# Tuning a minibinder against ribosomal protein uL6

The target is uL6, a protein of the large ribosomal subunit, here from the bacterial group Pseudomonadota.

Target sequence: MSRIGRNPVVVPAGVTATVDGQTVKMKGPKGELSFTCPEEIEVKKGAAGIEVKPRDETKKAQAMWGMARTQILNLADGVTKGYAHTLEIHGVGFRAALKGKDTLQLQIGFSHDVIHKIPPGVDVKVAGAKQEVIEVSGIDKQRVGQVAAEIRASRPPEPYQGKGIRYRGEYIHRKEGKKK

The binder is a 74-residue miniprotein that meets it with two helices.

Starting binder sequence: GRREYERRRLYEEFYRFERRQFREKRRVDRRYYRLFERGEFDERDQREYRRWYQEFWMYYNYRFDLLEERLERI

Here is the predicted structure of the unmutated complex.
């Protein structure tokens, strides 16, 4: 089923949704989330669900409409099921460590450690025998996705040895070294 | 085979998009950080930066979702 439909976002059973001005709030079994729609978007709660429309026919408003609808869909899934990404660190001696509950420390081949502050609402765990697996989870898909992307951006996979941080299952383009 | 080729193509497209997005993010972050250093980061600048920041991540996540959907269809 396409996430970019024109139909209202259906509010699933067990989820309470309200709209106040530009802000959609959803409350479900795993917690509550809100999303404030961009100015280019008209939002209201109808009988069939949350309705979103672009306020005009500009290209920006059309683009914001599709993305806003997707974000609202993700609120509903987040408060019911939650979201997670698994990252894998590749490289000899590369590893992650948690410092308290809100700080991720990466040793990924630079002369200094890379430090990420973990925002509220996102859980980060380090796993694996060599501390090479990072699990990022939470109910806010945008926040979880952002944290995962920022961690990966610290050292994206490189094409020769595959060193770096990747999403689990990510294809890594590998280049052959120079032949003898 | 054909499926591996298509999978690679989708990831390469996403990589190019991602590199462009993070390059732009670094540029925008530096612009607002310079305003902050000069004491010129006023309330309007703060609202503009917050809006830009939210739209950036909304677009990134949307494109990542699109990649995932396409990968499932191969």
């Amino acid at each position: 089923m396409s996430r970019i439909g024109r139909n209202p976002v259906v509010v699933p059973a067990g989820v309470t949704a309200t709209v106040d001005g530009q802000t959609v709030k959803m409350k479900g079994p795993k917690g509550e989330l809100s999303f404030t729609c961009p100015e280019e978007i008209e939002v209201k709660k109808g009988a069939a669900g949350i309705e979103v429309k672009p306020r005009d026919e500009t290209k920006k408003a059309q683009a914001m409409w599709g993305m806003a609808r997707t974000q609202i869909l993700n609120l509903a899934d987040g408060v019911t099921k939650g979201y997670a990404h698994t990252l894998e660190i590749h490289g000899v001696g590369f590893r992650a460590a948690l410092k308290g509950k809100d700080t991720l420390q990466l040793q990924i081949g630079f002369s200094h450690d890379v430090i990420h502050k973990i925002p509220p609402g996102v859980d980060v765990k380090v796993a694996g025998a060599k501390q090479e697996v990072i699990e990022v989870s939470g109910i806010d898909k945008q926040r979880v996705g952002q944290v995962a992307a920022e961690i990966r951006a610290s050292r994206p996979p490189e094409p020769y040895q595959g060193k770096g941080i990747r999403y689990r299952g990510e294809y890594i383009h590998r280049k052959e070294g120079k032949k003898k | 085979g054909r499926r591996e080729y298509e999978r690679r193509r989708l990831y390469e497209e996403f990589y190019r998009f991602e590199r462009r997005q993070f390059r732009e993010k670094r540029r925008v972050d530096r612009r607002y950080y310079r305003l902050f250093e000069r004491g010129e980061f006023d309330e309007r600048d703060q609202r503009e930066y917050r809006r830009w920041y939210q739209e950036f991540w909304m677009y990134y996540n949307y494109r990542f979702d699109l990649l995932e959907e396409r990968l499932e269809r191969i």

The site includes a target loop running from G169 to H173, the strand residue Y167, and helical surfaces from K60 to N74 and from K141 to A153. None of these binders has been made or assayed, so all structures and binding effects are predictions.

Each mutant is built from the best design so far, called the reference, and compared with it. Only replacements that improve on the reference are carried forward.

## Y15→N

Binder Y15, in the first helix, lies against target E170 and hydrogen-bonds to it. What happens when a smaller asparagine takes its place?

Predicted binding is improved, and this mutant becomes the reference. N15 hydrogen-bonds to both E170 and R152 of the target, while binder Y11 gains contact with target G169. An amide can donate and accept hydrogen bonds, which probably suits a spot between opposite charges.

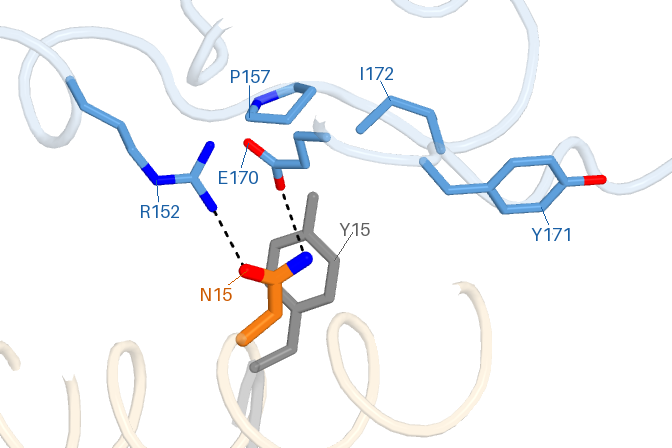
Y15→N, with the old side chain in gray, the new one in orange, and target residues including R152 and E170 in blue. Here and below, any dashes link polar atoms that lie close in one sampled model; the text counts only contacts that most of the models share.

## R8→E

Earlier in the same helix, binder R8 rests on Y171 and H173 of the target loop. Does reversing its charge matter?

The replacement is predicted to be tolerated, with no gain, so R8 stays. Glutamate touches the same residues, suggesting that this contact depends little on charge.

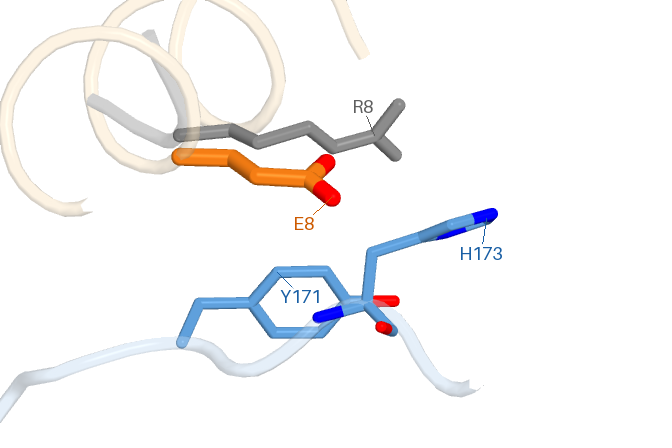
R8→E beside target Y171 and H173.

## R51→S

In the second helix, binder R51 forms salt bridges with target E39 and E40, but also sits near the positive target K60. How does a short, neutral serine compare?

Predicted binding is essentially unchanged, and the reference stands. S51 makes no lasting contact with the target. Relief from repulsion may offset the lost salt bridges, or they may contribute little to begin with.

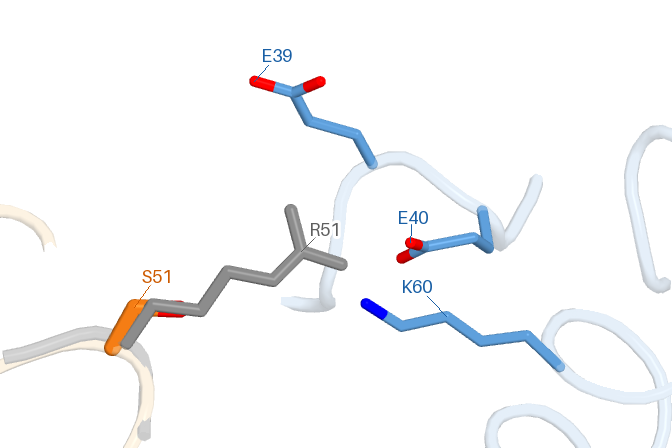
R51→S with target E39, E40 and K60.

## W57→H and D65→N

Binder W57 spreads across target Q142, Q146, A149 and E150. Farther along the second helix, D65 pairs with the charge of target K141 and hydrogen-bonds to target N74. What follows from putting histidine at 57 and asparagine at 65?

The modelled interaction gets much weaker, and neither replacement is kept. The mutant cannot be placed reliably on the target, so there are no new contacts to inspect. The smaller ring, the lost charge or both could be responsible.

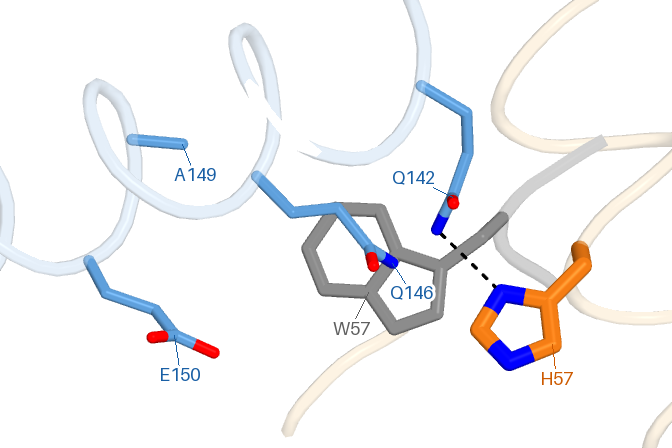
W57→H, from the double mutant, with target Q142, Q146, A149 and E150.

## N61→Y

Binder N61 sits in the second helix, against target Q142. What does a large aromatic side chain do here?

Tyrosine is predicted to be severely damaging, and the mutant is dropped. No dependable bound arrangement emerges. A plausible reading is that the space beside target Q142 is too tight for the ring.

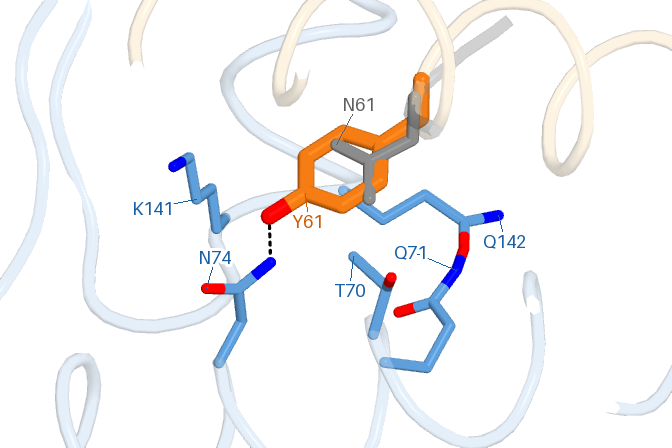
N61→Y among target T70, Q71, N74, K141 and Q142.

## Y62→L

Next door, binder Y62 leans on M67 and T70 of a target helix. How does leucine, hydrophobic but smaller, fare in its place?

Predicted binding is greatly reduced, so Y62 stays. Leucine reaches target M67 but not T70. Binder M58 also loses touch with target P38, and binder D65 loses its hydrogen bond to target N74. The broad ring may help seat this whole stretch of helix.

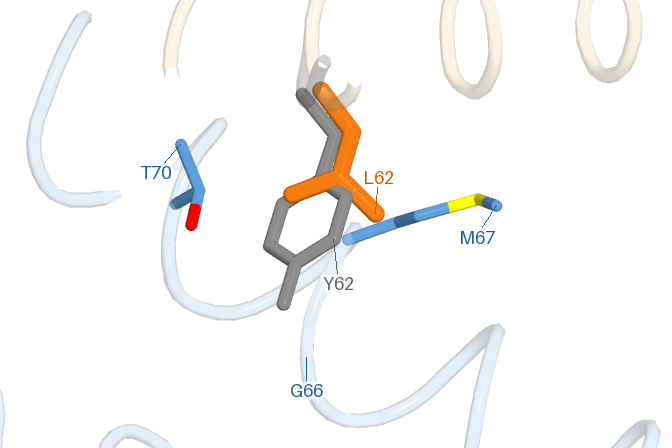
Y62→L beside target G66, M67 and T70.

## Y60→L

Binder Y60, also in the second helix, touches target A149 and hydrogen-bonds to target Y167. What does the same exchange for leucine bring here?

The modelled interaction gets weaker, and the reference keeps Y60. Leucine only grazes target A149 and has no hydroxyl to offer target Y167. Its shorter reach is a likely cause, perhaps along with the missing hydrogen bond.

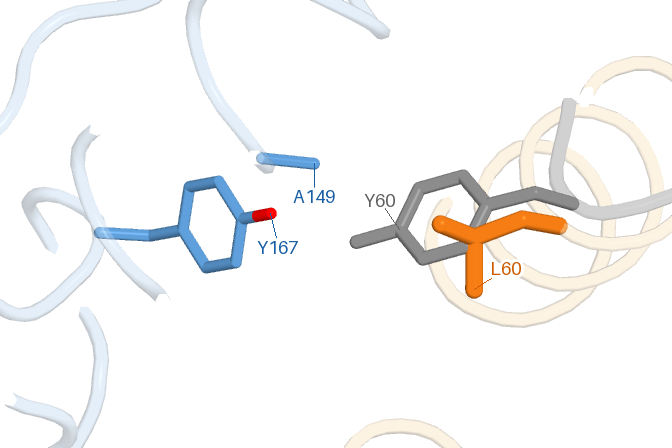
Y60→L with target A149 and Y167.

## W57→H

This mutant leaves binder D65 alone and changes only W57, which covers target Q142, Q146, A149 and E150. What is the effect of histidine by itself?

Predicted binding is sharply reduced, and W57 stays. Again no trustworthy complex emerges, probably because the small, polar ring cannot cover the helical surface as tryptophan does. This replacement is enough to account for the double mutant's loss, leaving the effect of D65→N unknown.

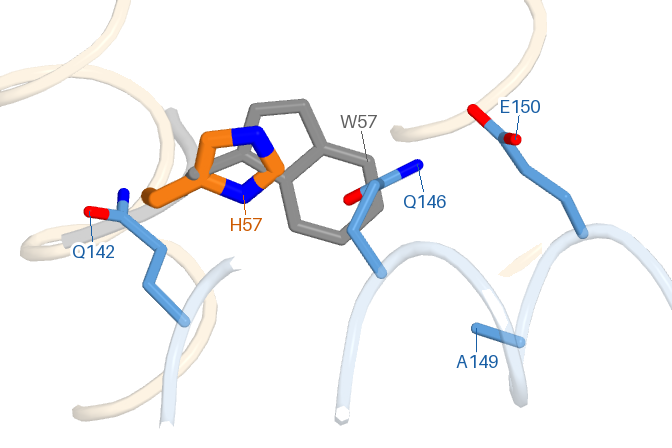
W57→H facing target Q142, Q146, A149 and E150.

## N61→D

Aspartate has nearly the shape of binder N61, which contacts target Q142, but carries a negative charge. How does the interface respond?

The modelled interaction gets far weaker, and the mutant is set aside. D61 hydrogen-bonds to target Q71 instead of touching Q142. Binder M58 gains contact with target M64, but binder Y62 leaves target T70, and binder E68 loses its salt bridge to target K141. Size is an unlikely explanation, whereas stripping water from a charge in a confined spot could cost more than the new bond repays.

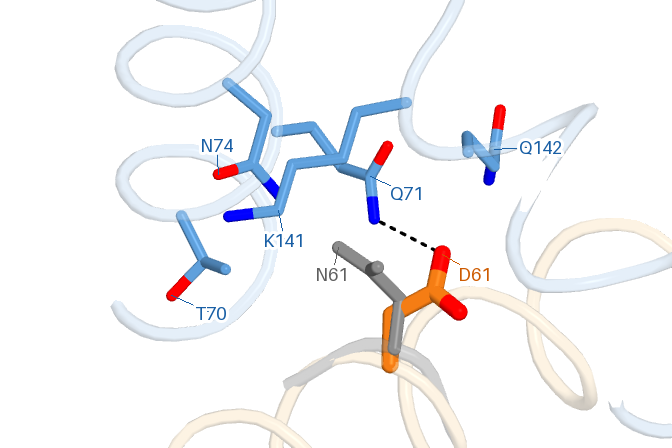
N61→D with target residues including Q71, K141 and Q142.

## N61→T

Threonine is small, neutral and branched close to the backbone. What happens when it takes over from binder N61 beside target Q142?

The replacement is predicted to be advantageous, and T61 joins N15 in the reference. It touches target Q142 just as asparagine does, so the contacts do not explain the gain. Together with the tyrosine and aspartate mutants, it suggests a preference for compact, uncharged side chains.

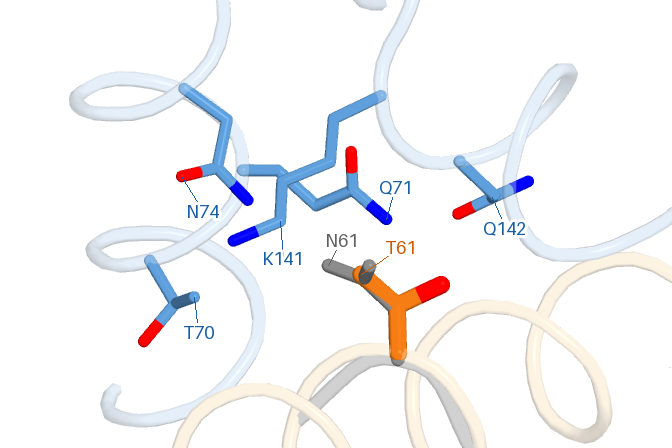
N61→T among target T70, Q71, N74, K141 and Q142.

## Y59→E

Binder Y59, in the second helix, lies against the hydrophobic target M67. Does a charged glutamate change the picture?

Predicted binding is about unchanged, and Y59 remains. E59 still touches target M67, possibly through the carbon portion of its side chain, with its charge left in water.

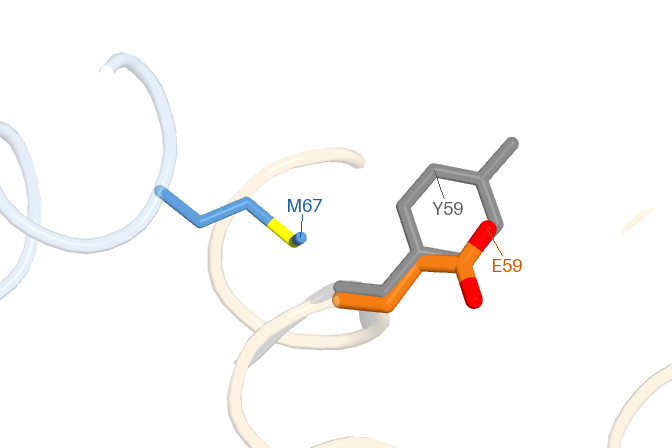
Y59→E next to target M67.

## Y11→W

Back in the first helix, binder Y11 rests on G169 and E170 of the target loop. What comes of enlarging it to tryptophan?

The modelled interaction gets stronger, and W11 enters the reference. It spans target Y167, G169, E170 and Y171 and hydrogen-bonds to the backbone of G169. Binder N15 loses its hydrogen bond to target R152, but the wider coverage apparently outweighs that.

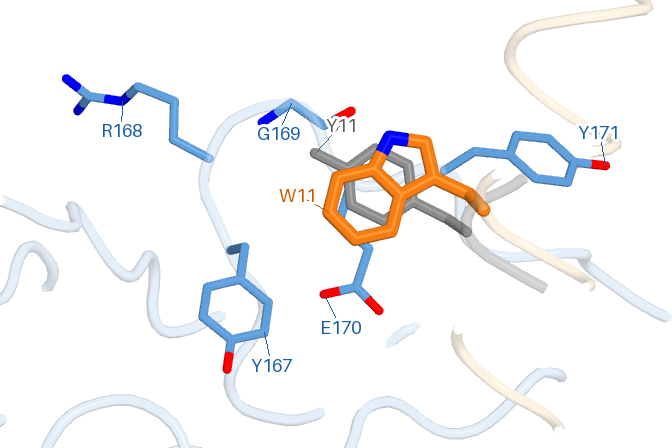
Y11→W along target residues Y167 to Y171.

## Y59→F

Phenylalanine keeps the ring of binder Y59, which touches target M67, and removes its hydroxyl. Does that make a difference?

It is predicted to be tolerated but brings no advantage, so the reference holds. F59 meets target M67 as before. With tyrosine, glutamate and phenylalanine faring alike, this position seems undemanding.

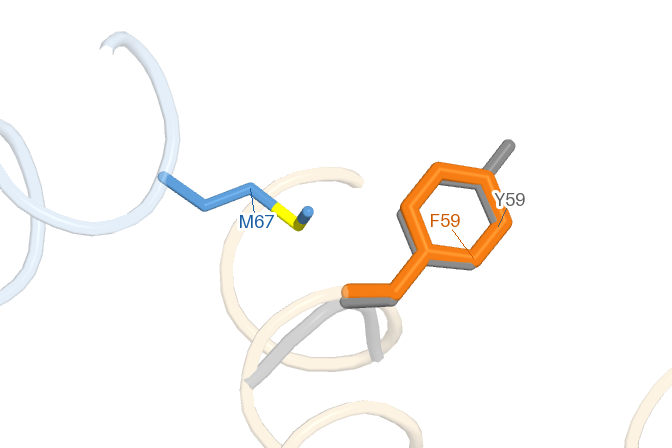
Y59→F next to target M67.

## Y53→N

From the second helix, binder Y53 hydrogen-bonds to target Q146. What if a shorter polar residue, asparagine, stands there?

Predicted binding is effectively unchanged, and Y53 is retained. N53 has no consistent partner on the target, so the original bond probably adds little, as is common where water can substitute.

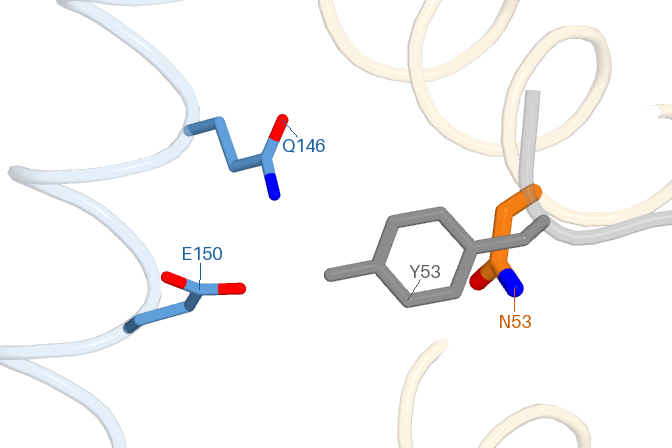
Y53→N with target Q146 and E150.

## W11→Y and E18→R

In the first helix, binder W11 covers target Y167 and the adjoining loop, while binder E18 forms a salt bridge with target R152. How does a mutant with tyrosine at 11 and arginine at 18 compare?

The pair is predicted to be damaging and is not kept. Y11 lacks tryptophan's contact with target Y171 and its bond to the G169 backbone. R18 forgoes the salt bridge, hydrogen-bonding to target Q146 and touching A149. Other contacts shift too: binder Q21 replaces Y53 as a partner of target Q146, and binder R7 lets go of target G169.

Undoing the earlier gain at 11 probably contributes, and a positive charge near target R152 may as well, but their shares cannot be separated.

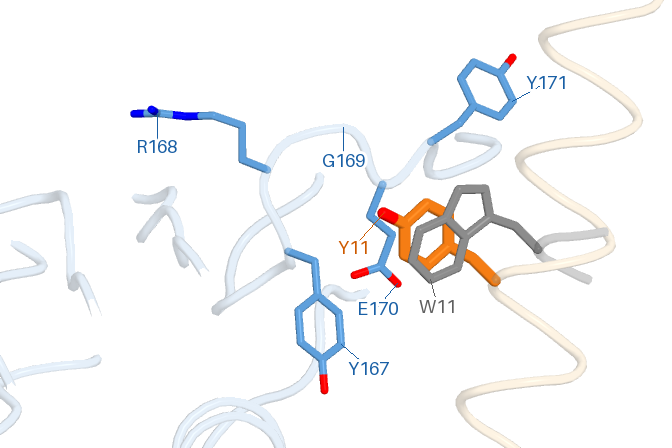
W11→Y, from the double mutant, along target residues Y167 to Y171.

## R7→Y and E18→D

Binder R7, early in the first helix, hydrogen-bonds to the backbone of target G169, and binder E18 pairs with target R152. What results from tyrosine at 7 together with the shorter acid at 18?

Predicted binding is improved, and both replacements pass into the reference. Y7 keeps the backbone bond and adds contact with target Y171, while D18 preserves the salt bridge. Binder N15 regains its bond to target R152, although binder Y60 loses its bond to target Y167. Extra aromatic contact or a better arrangement around target R152 could explain the gain, and neither replacement can be credited alone.

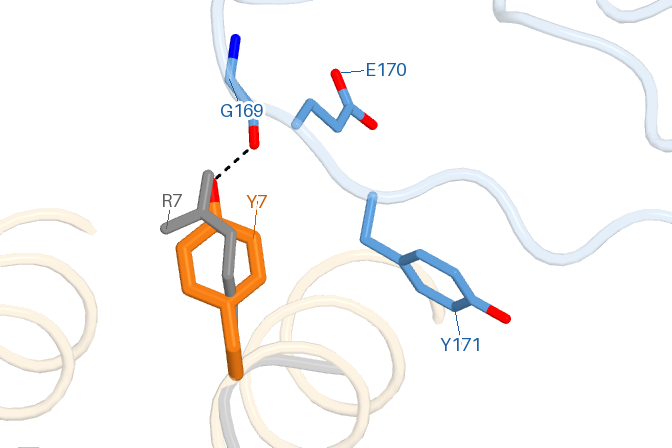
R7→Y, from the double mutant, beside target G169, E170 and Y171.

## E12→L

Binder E12, in the first helix, lies against target Y171. How does a hydrophobic leucine do beside that ring?

The modelled interaction stays about as strong, so E12 remains. L12 touches the same residue, suggesting that this contact neither needs a charge nor rewards a greasier side chain.

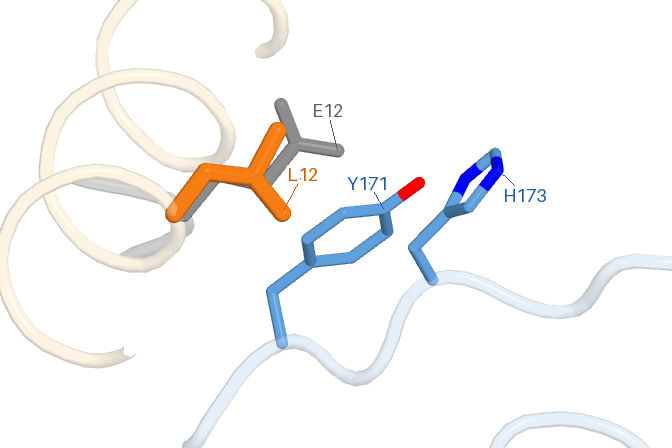
E12→L with target Y171 and H173.

## What uL6 wants from a binder

The best design carries R7→Y, Y11→W, Y15→N, E18→D and N61→T, and its predicted binding is greatly improved over the start.

Final binder sequence: GRREYEYRRLWEEFNRFDRRQFREKRRVDRRYYRLFERGEFDERDQREYRRWYQEFWMYYTYRFDLLEERLERI

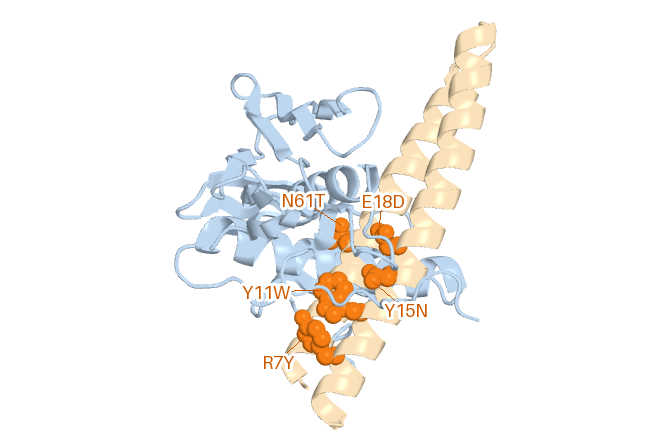
The final complex, with the target in pale blue, the binder in pale orange and the changed side chains as orange spheres.

On the binder's second helix, the predictions favor large aromatics around a compact, neutral residue. W57 and Y60 lie on the target helix bearing A149, Y62 covers target M67 and T70, and threonine is the best residue tried at 61. Histidine at 57, leucine at 60 or 62, and bulk or negative charge at 61 all reduce predicted binding.

On the first helix, the predictions favor tryptophan at 11 against the target loop, asparagine at 15 between target R152 and E170, and the combination of tyrosine at 7 with aspartate at 18. Keeping an acid opposite target R152 looks prudent, although no mutant changes position 18 alone.

Binder positions 8, 12, 51, 53 and 59 accept the replacements tried with little predicted effect, even where salt bridges or a hydrogen bond disappear, so they appear to offer the most freedom.